# An antibody Fv against a C-type lectin domain

An aspartate in a loop of the target, a C-type lectin domain-containing protein from Archelosauria, sits where two heavy-chain loops of the starting antibody Fv meet. None of the binders described here has been made or assayed, and all structures and binding effects are computed predictions.

Target sequence: SLLCCAEGWRPFQESCYYFSDDQMTWDKSQQNCSGMGSKLVVINTEAEQFKHERNGVILYIGLRAQKVGQWRWADQTPYNESAAFWRPGEPSNKPAEMCVVMHQKAGLHNWNDVPCMTSSYWICETAAETI

Starting design: VH: QVQLVQSGAEVKKPGASVKVSCKASGYSFIHRNAHWVRQAPGQGLEWMGRINPKTGETKYAPRLQDRVTMTRDTSTSTVYMELSSLRSEDTAVYYCARGDMGLGLAYWGQGTTVTVSS VL: DVVMTQSPLSLPVTLGQPASISCKSSQSVLDQFDYDYLHWFQQRPGQSPRRLIYKASFRDSGVPDRFSGSGSGTDFTLKISRVEAEDVGVYYCMQDLQWPYTFGQGTRLEIK

Structure prediction before any mutation:
Amino acid sequence: SLLCCAEGWRPFQESCYYFSDDQMTWDKSQQNCSGMGSKLVVINTEAEQFKHERNGVILYIGLRAQKVGQWRWADQTPYNESAAFWRPGEPSNKPAEMCVVMHQKAGLHNWNDVPCMTSSYWICETAAETI
Amino acid sequence: QVQLVQSGAEVKKPGASVKVSCKASGYSFIHRNAHWVRQAPGQGLEWMGRINPKTGETKYAPRLQDRVTMTRDTSTSTVYMELSSLRSEDTAVYYCARGDMGLGLAYWGQGTTVTVSS
Amino acid sequence: DVVMTQSPLSLPVTLGQPASISCKSSQSVLDQFDYDYLHWFQQRPGQSPRRLIYKASFRDSGVPDRFSGSGSGTDFTLKISRVEAEDVGVYYCMQDLQWPYTFGQGTRLEIK
């Protein structure tokens, strides 16, 4: 079978990815993804983590806390700390920093918690369509 | 191959308006912002503004916001820049360029010469 | 507006010799994530601008490694380690951290 993505979405494995060209808060980023039938990206594997790397790009991902230290994915995927890609010393778990950005640089561990009102680019994910 | 192909040269009188087009291909038109930059003869580059082709939302340089209008036609993958109340100092080459997620302007059109003379 | 000031404005260089262009911003272009929103462009005679360096130090695809960018905050440098004839043109720095986006006035590189 073939896996296909809508025009302008980048395919990888069984998913399609959309990279924004505007900056927004986390909530507005998620609303934009939802308006396209998608959600802010969920990073499940090391391979998925590496494919999004471009030097100098900062992107919201679909990880958010309801309460300090209680991280949850936008698609309800269980959060697994042993599979996370936090920068050394992150998450800081500051009360104001309940959203997560990915620093696109060389290196696997590039997640950082930030205030959810931070303006940032974002990445959406949806399932690829089987043909 | 990303391409931005602009309309041809224009000669205008002071007080008139000019509308320059930029047709995009080789990428998903609605998913990258389009920018306009101009260059007067012997001068440097001046950012004029940008448009989000998906939403039509614009942001203009404050010096030009009263005279510039940017629009797009998603069915033809074309962006437009219209500059009104032309003055001789608006004589310039006008470039469209594609945004690149805060990494500057990745791809540029060939430029459109606009000459404003009495 | 963030003012971008380049020096020198005219840069005659002997073939094979290095060249260095300075760009200074009136305000820091470093964001909260320690990235500098400072980009370098080359405009060859009669051509559109071409991005060379983005985010102060990252070479764009297809740009020869004799081009390098450095600096942070308000002070930036573009270096060409060994100038070739095809490097003739005008070089611009640009910031896109603060609205409106602004360019330096350009540095004209010529072979003497």

Numbering is sequential along each chain, without an antibody scheme. Binder residues are marked heavy or light, and all others belong to the target.

The aspartate is target D21, contacted by heavy R32 and N33 in CDR-H1 and heavy M101 in CDR-H3. Its neighbour, target D22, faces CDR-H2, while target R54 pairs with heavy D100. The light chain covers a patch around target I58, H103 and K105. Each round mutates the running best, initially the starting design, and is compared with it.

## The flanking loops and CDR-H3

Round 1 combines heavy H31V with light Y35E. In CDR-H1, heavy H31 rests against target G8 and Y18, and in CDR-L1, light Y35 lies over target G56, I58 and K105. If both mutations are introduced, binding is predicted to stay about the same.

The valine keeps only the contact with G8. The glutamate leaves G56 but still touches I58 and forms a salt bridge with K105. The new charge pair may offset the lost ring contacts, although the two mutations are not separated. Neither is carried forward.

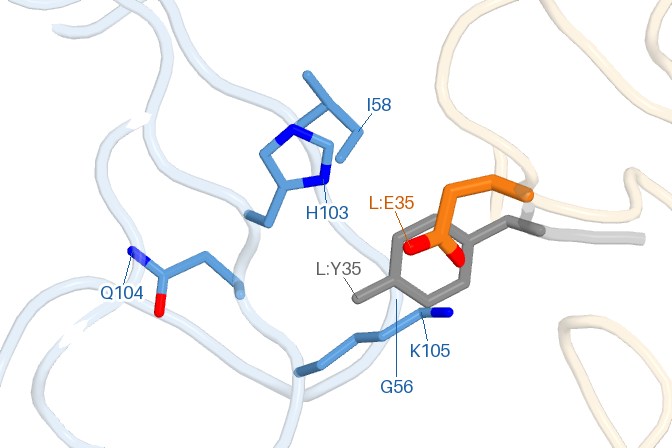
Light Y35E beside target G56, I58 and K105, with the old side chain in gray, the new one in orange and target residues in blue. Each close-up shows one of several predicted models, with close polar atoms joined by dashes; the text follows the consensus of the predictions, so the two can differ.

Round 2 makes heavy G99P and G102S in CDR-H3. The first glycine only grazes target D21, and the second hydrogen-bonds through its backbone to target Y121. The pair may render the binder less potent than the running best, according to the model.

The pose shifts, with the proline still at the fringe of D21 and the serine brushing target R54 without the Y121 bond. Heavy R32 gains a salt bridge to D21, while heavy N33 loses its bond to the D21 backbone. The loop may need a glycine's flexibility at one or both positions. The pair is dropped.

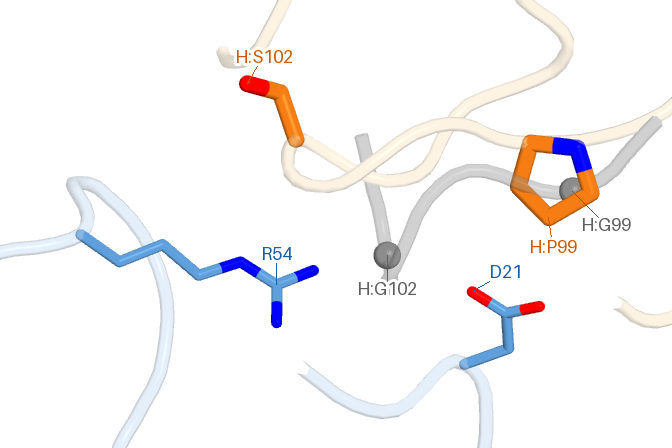
Heavy G99P and G102S near target D21 and R54, with the old binder laid onto the new pose.

Round 3 pairs heavy L103F with light F33D. Heavy L103 lies against target G56 and V57, and light F33 covers target I58, V101, H103, V114 and T118. With these mutations, the binder's predicted hold on the target loosens sharply.

No reliable pose emerges, so new contacts cannot be assigned. A carboxylate on a largely nonpolar patch is a plausible cost, as is crowding by the larger ring in CDR-H3. Neither mutation is kept.

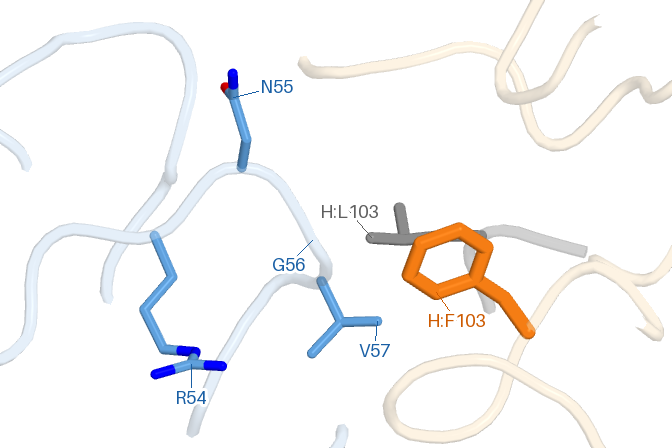
Heavy L103F with target R54, N55, G56 and V57.

Round 4 makes heavy G99E and G102S, again replacing the glycine near target D21 and the one bonded to target Y121. Per the model, binding moves far downward from the running best.

The complex cannot be placed with confidence. This variant differs from that of round 2 only at heavy position 99, which suggests that glutamate is less welcome there than proline, perhaps because it brings bulk and negative charge toward D21. The starting design stays.

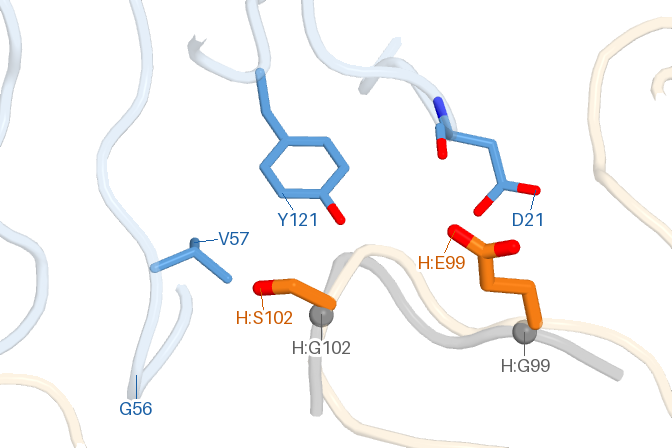
Heavy G99E and G102S with target D21, G56, V57 and Y121.

Round 5 tests heavy G99I alone, at the glycine that skims target D21. Swap in isoleucine and the Fv ends up a much weaker binder in the prediction.

The isoleucine presses against D21, and heavy N33 loses its bond to the D21 backbone. Heavy S28 and H31 leave target G8, while CDR-L1 gains contacts with target H103 and Q104. A branched hydrocarbon probably crowds the aspartate and shields it from water without offering a hydrogen bond. The mutation is discarded.

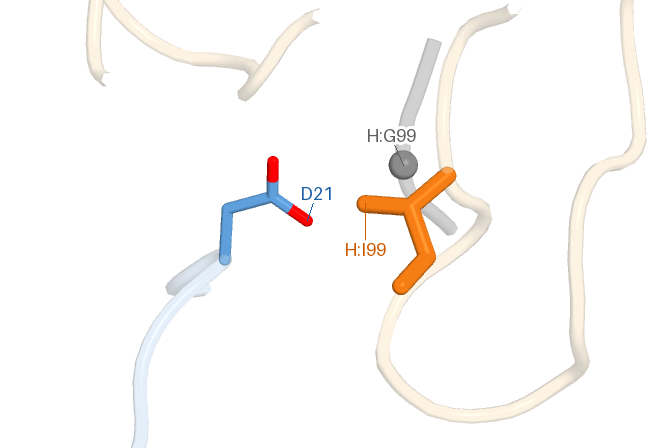
Heavy G99I next to target D21.

## The heavy chain at target Y18 and R54

Round 6 combines heavy H31F and D100H. The original histidine touches target G8 and Y18, and the aspartate forms a salt bridge with target R54. If this pair is introduced, binding is expected to weaken.

The phenylalanine lies against target W9 and Y18, while the new histidine makes only glancing contact with target R10 and D21. Loss of the salt bridge is a likely cause, though this round alone cannot apportion the effect. The pair is not retained.

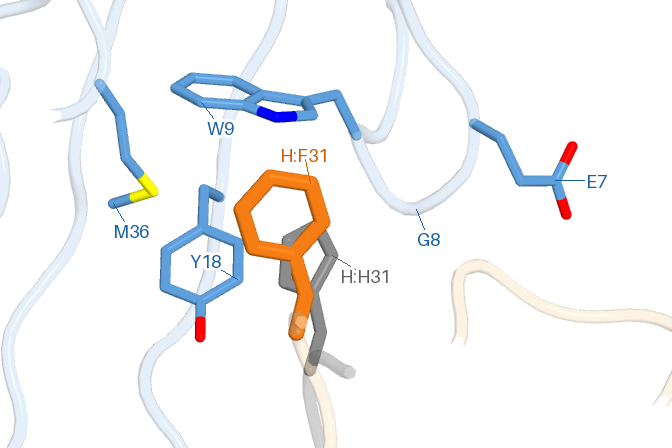
Heavy H31F among target G8, W9, Y18 and M36.

Round 7 changes only the partner of target R54, through heavy D100Y. The calculation suggests that this may leave the binder less potent than the running best.

The tyrosine skirts target R10, F19, D21 and E53 without settling on any, and heavy S28 loses contact with target G8. A neutral ring appears to be a poor substitute for a carboxylate facing arginine, consistent with round 6. Heavy D100 stays.

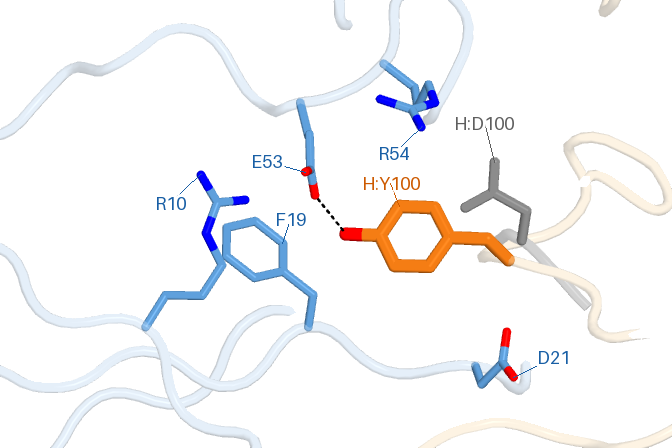
Heavy D100Y with target R10, F19, D21, E53 and R54.

## The target I58 patch and D22

Round 8 makes light F33N, replacing the ring that spans target I58, V101, H103, V114 and T118. With this mutation, the modelled hold on the target is essentially unchanged.

The asparagine still touches I58 and H103, while light Q32 picks up T118 and light Y35 reaches H103. These neighbours may compensate for the missing ring. The running best keeps its phenylalanine.

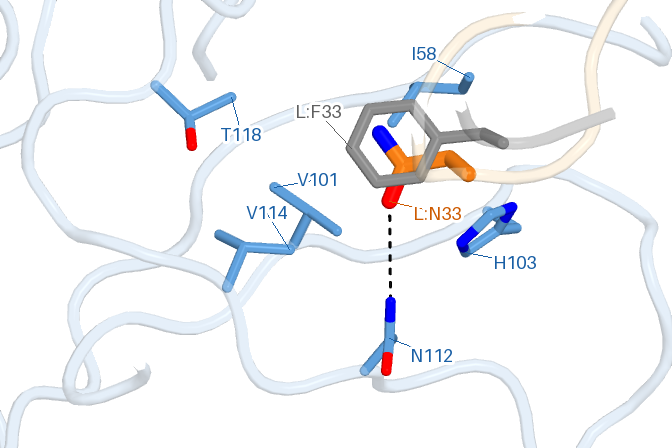
Light F33N against target I58, V101, H103, V114 and T118.

Round 9 makes heavy N52R in CDR-H2, where the asparagine hydrogen-bonds to target D22. Per the model, binding moves neither up nor down to any clear degree.

The arginine lies against D22 and forms a salt bridge with it, but heavy R50 loses its own bridge to that residue, amid other contact changes. One arginine seems simply to take over from another. The mutation is not adopted.

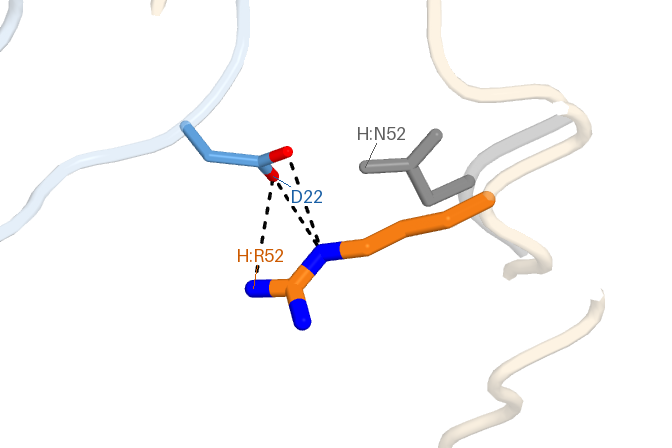
Heavy N52R beside target D22.

## Around target F19, R54 and N55

Round 10 pairs heavy R32L with light F58Q. Heavy R32 hydrogen-bonds to the backbone of target F19 and leans on target D21, while light F58, in CDR-L2, rests on target N55. Swap in both and the predicted result is a far weaker binder.

The model finds no dependable pose. A leucine side chain cannot supply the arginine's hydrogen bond, and glutamine lacks the flat face of phenylalanine, so either loss could contribute. Both mutations are set aside.

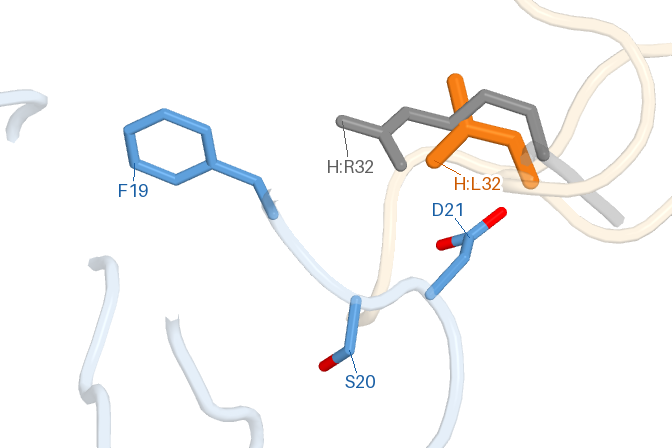
Heavy R32L near target F19, S20 and D21, with the variant laid onto the earlier design's pose.

Round 11 makes heavy D100G, removing the side chain that pairs with target R54. If glycine is introduced here, computed binding weakens severely.

The binding geometry is too uncertain to read. Histidine, tyrosine and glycine all remove the negative charge and all accompany a decline, which points to the salt bridge. Glycine may cost more because it also slackens the loop. The aspartate is retained.

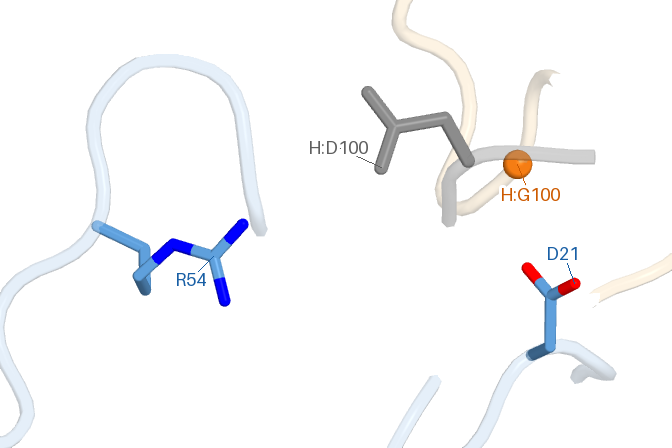
Heavy D100G with target D21 and R54.

## CDR-H1 and CDR-H3 around target D21

Round 12 combines heavy H31F and M101G. The histidine contacts target G8 and Y18, while the methionine lies on target F19 and bonds through its backbone to target D21. In the prediction, this pair may render the binder more potent than the running best.

Heavy F31 nestles against target W9, Y18 and M36, a nonpolar group suited to a phenyl ring. Heavy G101 gives up F19 but keeps the backbone bond to D21. Elsewhere, light F33 and D34 gain backbone hydrogen bonds to target H103 and K105, respectively, while heavy G102 loses its bond to target Y121. Better ring packing and a less crowded CDR-H3 could both contribute. The double mutant becomes the running best.

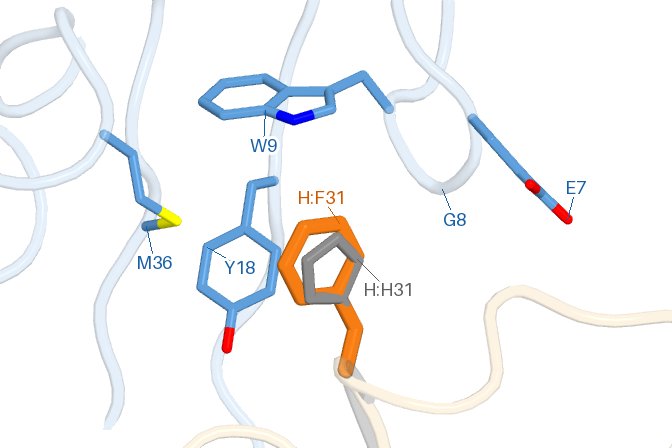
Heavy H31F with target E7, G8, W9, Y18 and M36.

Round 13 makes heavy G101L, at the new glycine whose backbone bonds to target D21. With leucine here, the predicted hold on the target loosens.

The leucine keeps that bond and restores contact with target F19, and heavy G102 regains Y121. However, the new light-chain backbone bonds to H103 and K105 disappear. Leucine thus resembles the original methionine, suggesting that bulk here keeps the Fv from its more favorable seating. The glycine remains.

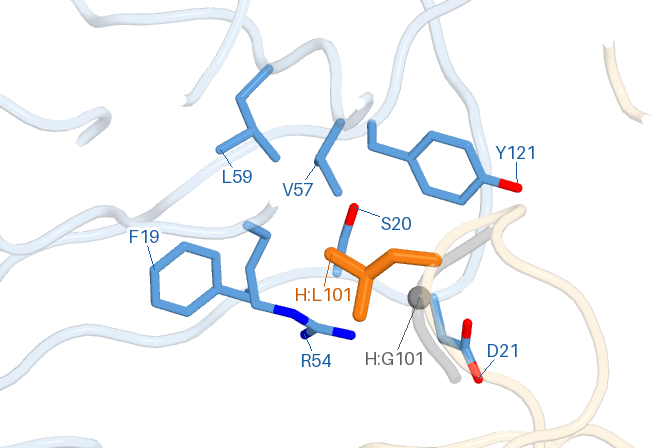
Heavy G101L among target F19, D21, R54, V57 and Y121.

Round 14 makes heavy G99S, where the glycine still has only marginal contact with target D21. Swap in serine and the Fv is modelled as a stronger binder.

The serine hydrogen-bonds to D21, although heavy N33 gives up part of its contact with that residue and heavy F31 leaves target W9. Unlike proline, glutamate and isoleucine, which were tried on the starting design, serine is both small and a hydrogen-bond donor. That probably suits a tight space beside a carboxylate. The mutation joins the running best.

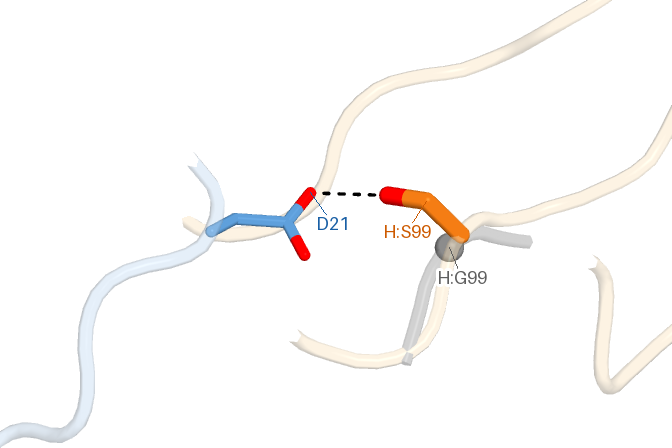
Heavy G99S beside target D21.

## CDR-H1 and the light-chain loops

Round 15 pairs heavy N33Y with light F33N. Heavy N33 bonds to target D21 through its backbone and to target D22 through its side chain. Light F33 now covers target I58, V114 and T118, with a backbone bond to target H103. Per the model, binding moves steeply downward from the running best.

The tyrosine keeps the backbone bond to D21, but neither it nor heavy N52 bonds to D22. Light N33 retains I58 and the H103 bond. Because light F33N alone is about neutral in round 8, disruption at D22 is the likelier cause, though the background has since changed. Neither mutation is kept.

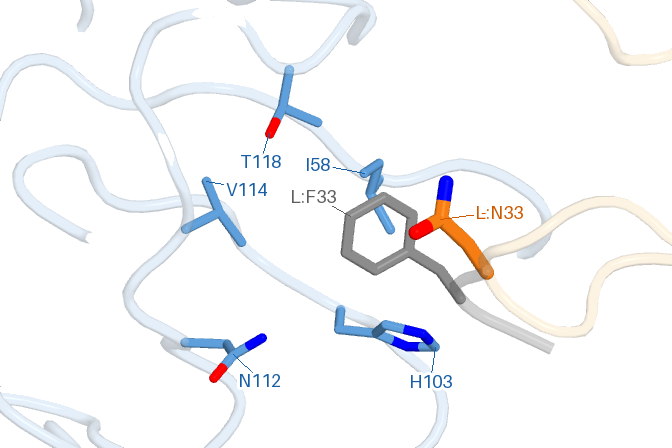
Light F33N with target I58, H103, N112, V114 and T118.

Round 16 combines heavy S28A and light D60A. Heavy S28 touches target E7, whereas light D60, in CDR-L2, has no consistent contact with the target. If both alanines are introduced, binding is predicted to improve.

Heavy A28 still touches E7, light A60 remains without a stable partner, and light Y35 gains a hydrogen bond to the backbone of target Q104. Contacts at the mutated positions do not explain the gain, and neither mutation can be credited alone. Both are carried forward.

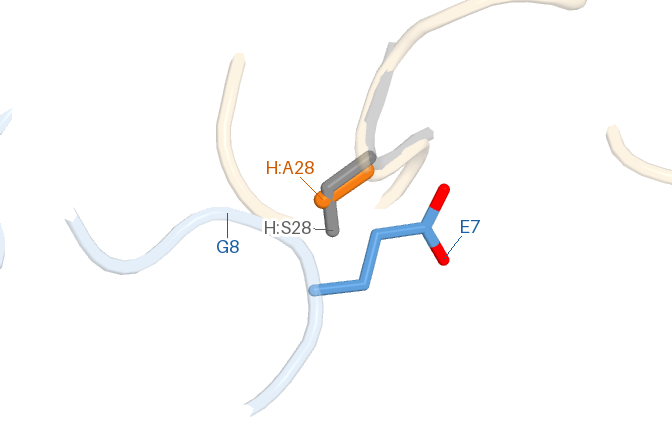
Heavy S28A near target E7 and G8.

## The whole interface

The overall best is the round 16 design, which carries heavy S28A, H31F, G99S and M101G together with light D60A. Its modelled interface is confident, and it is predicted to bind far better than the starting design.

Final design: VH: QVQLVQSGAEVKKPGASVKVSCKASGYAFIFRNAHWVRQAPGQGLEWMGRINPKTGETKYAPRLQDRVTMTRDTSTSTVYMELSSLRSEDTAVYYCARSDGGLGLAYWGQGTTVTVSS VL: DVVMTQSPLSLPVTLGQPASISCKSSQSVLDQFDYDYLHWFQQRPGQSPRRLIYKASFRASGVPDRFSGSGSGTDFTLKISRVEAEDVGVYYCMQDLQWPYTFGQGTRLEIK

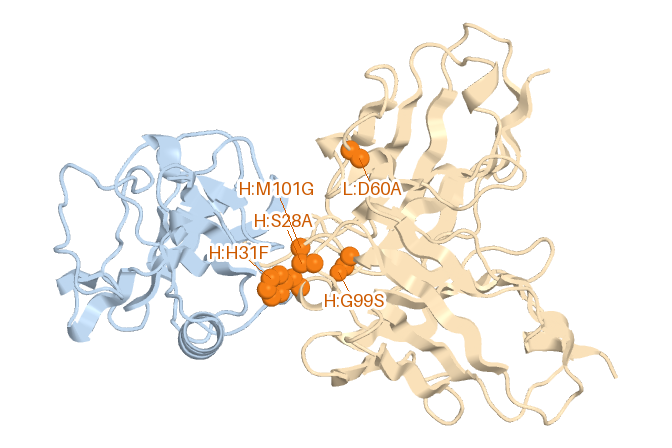
The whole final complex, with the target in pale blue, the binder in pale orange and side chains that differ from the start as orange spheres.

The predictions favor a binder that meets target D21, D22 and R54 with well-matched polar groups. In CDR-H3, this means a small hydrogen-bond donor at heavy 99, an aspartate at heavy 100 and glycine at heavy 101, whose backbone reaches both D21 and R54 in the final design. Heavy G102, R32 and N33 also supply hydrogen bonds and appear worth preserving, although each is changed only alongside another mutation.

On the flanks, the favored design places an aromatic ring at heavy 31 against target Y18 and M36, and spreads light F33 and Y35 across the patch around target I58 and H103. That patch seems more forgiving, since asparagine at light 33 is tolerated on its own. The predictions argue against bulk or negative charge at heavy 99, large nonpolar side chains at heavy 101, loss of the charge facing target R54 and, more tentatively, any change that strips target D22 of its hydrogen bonds.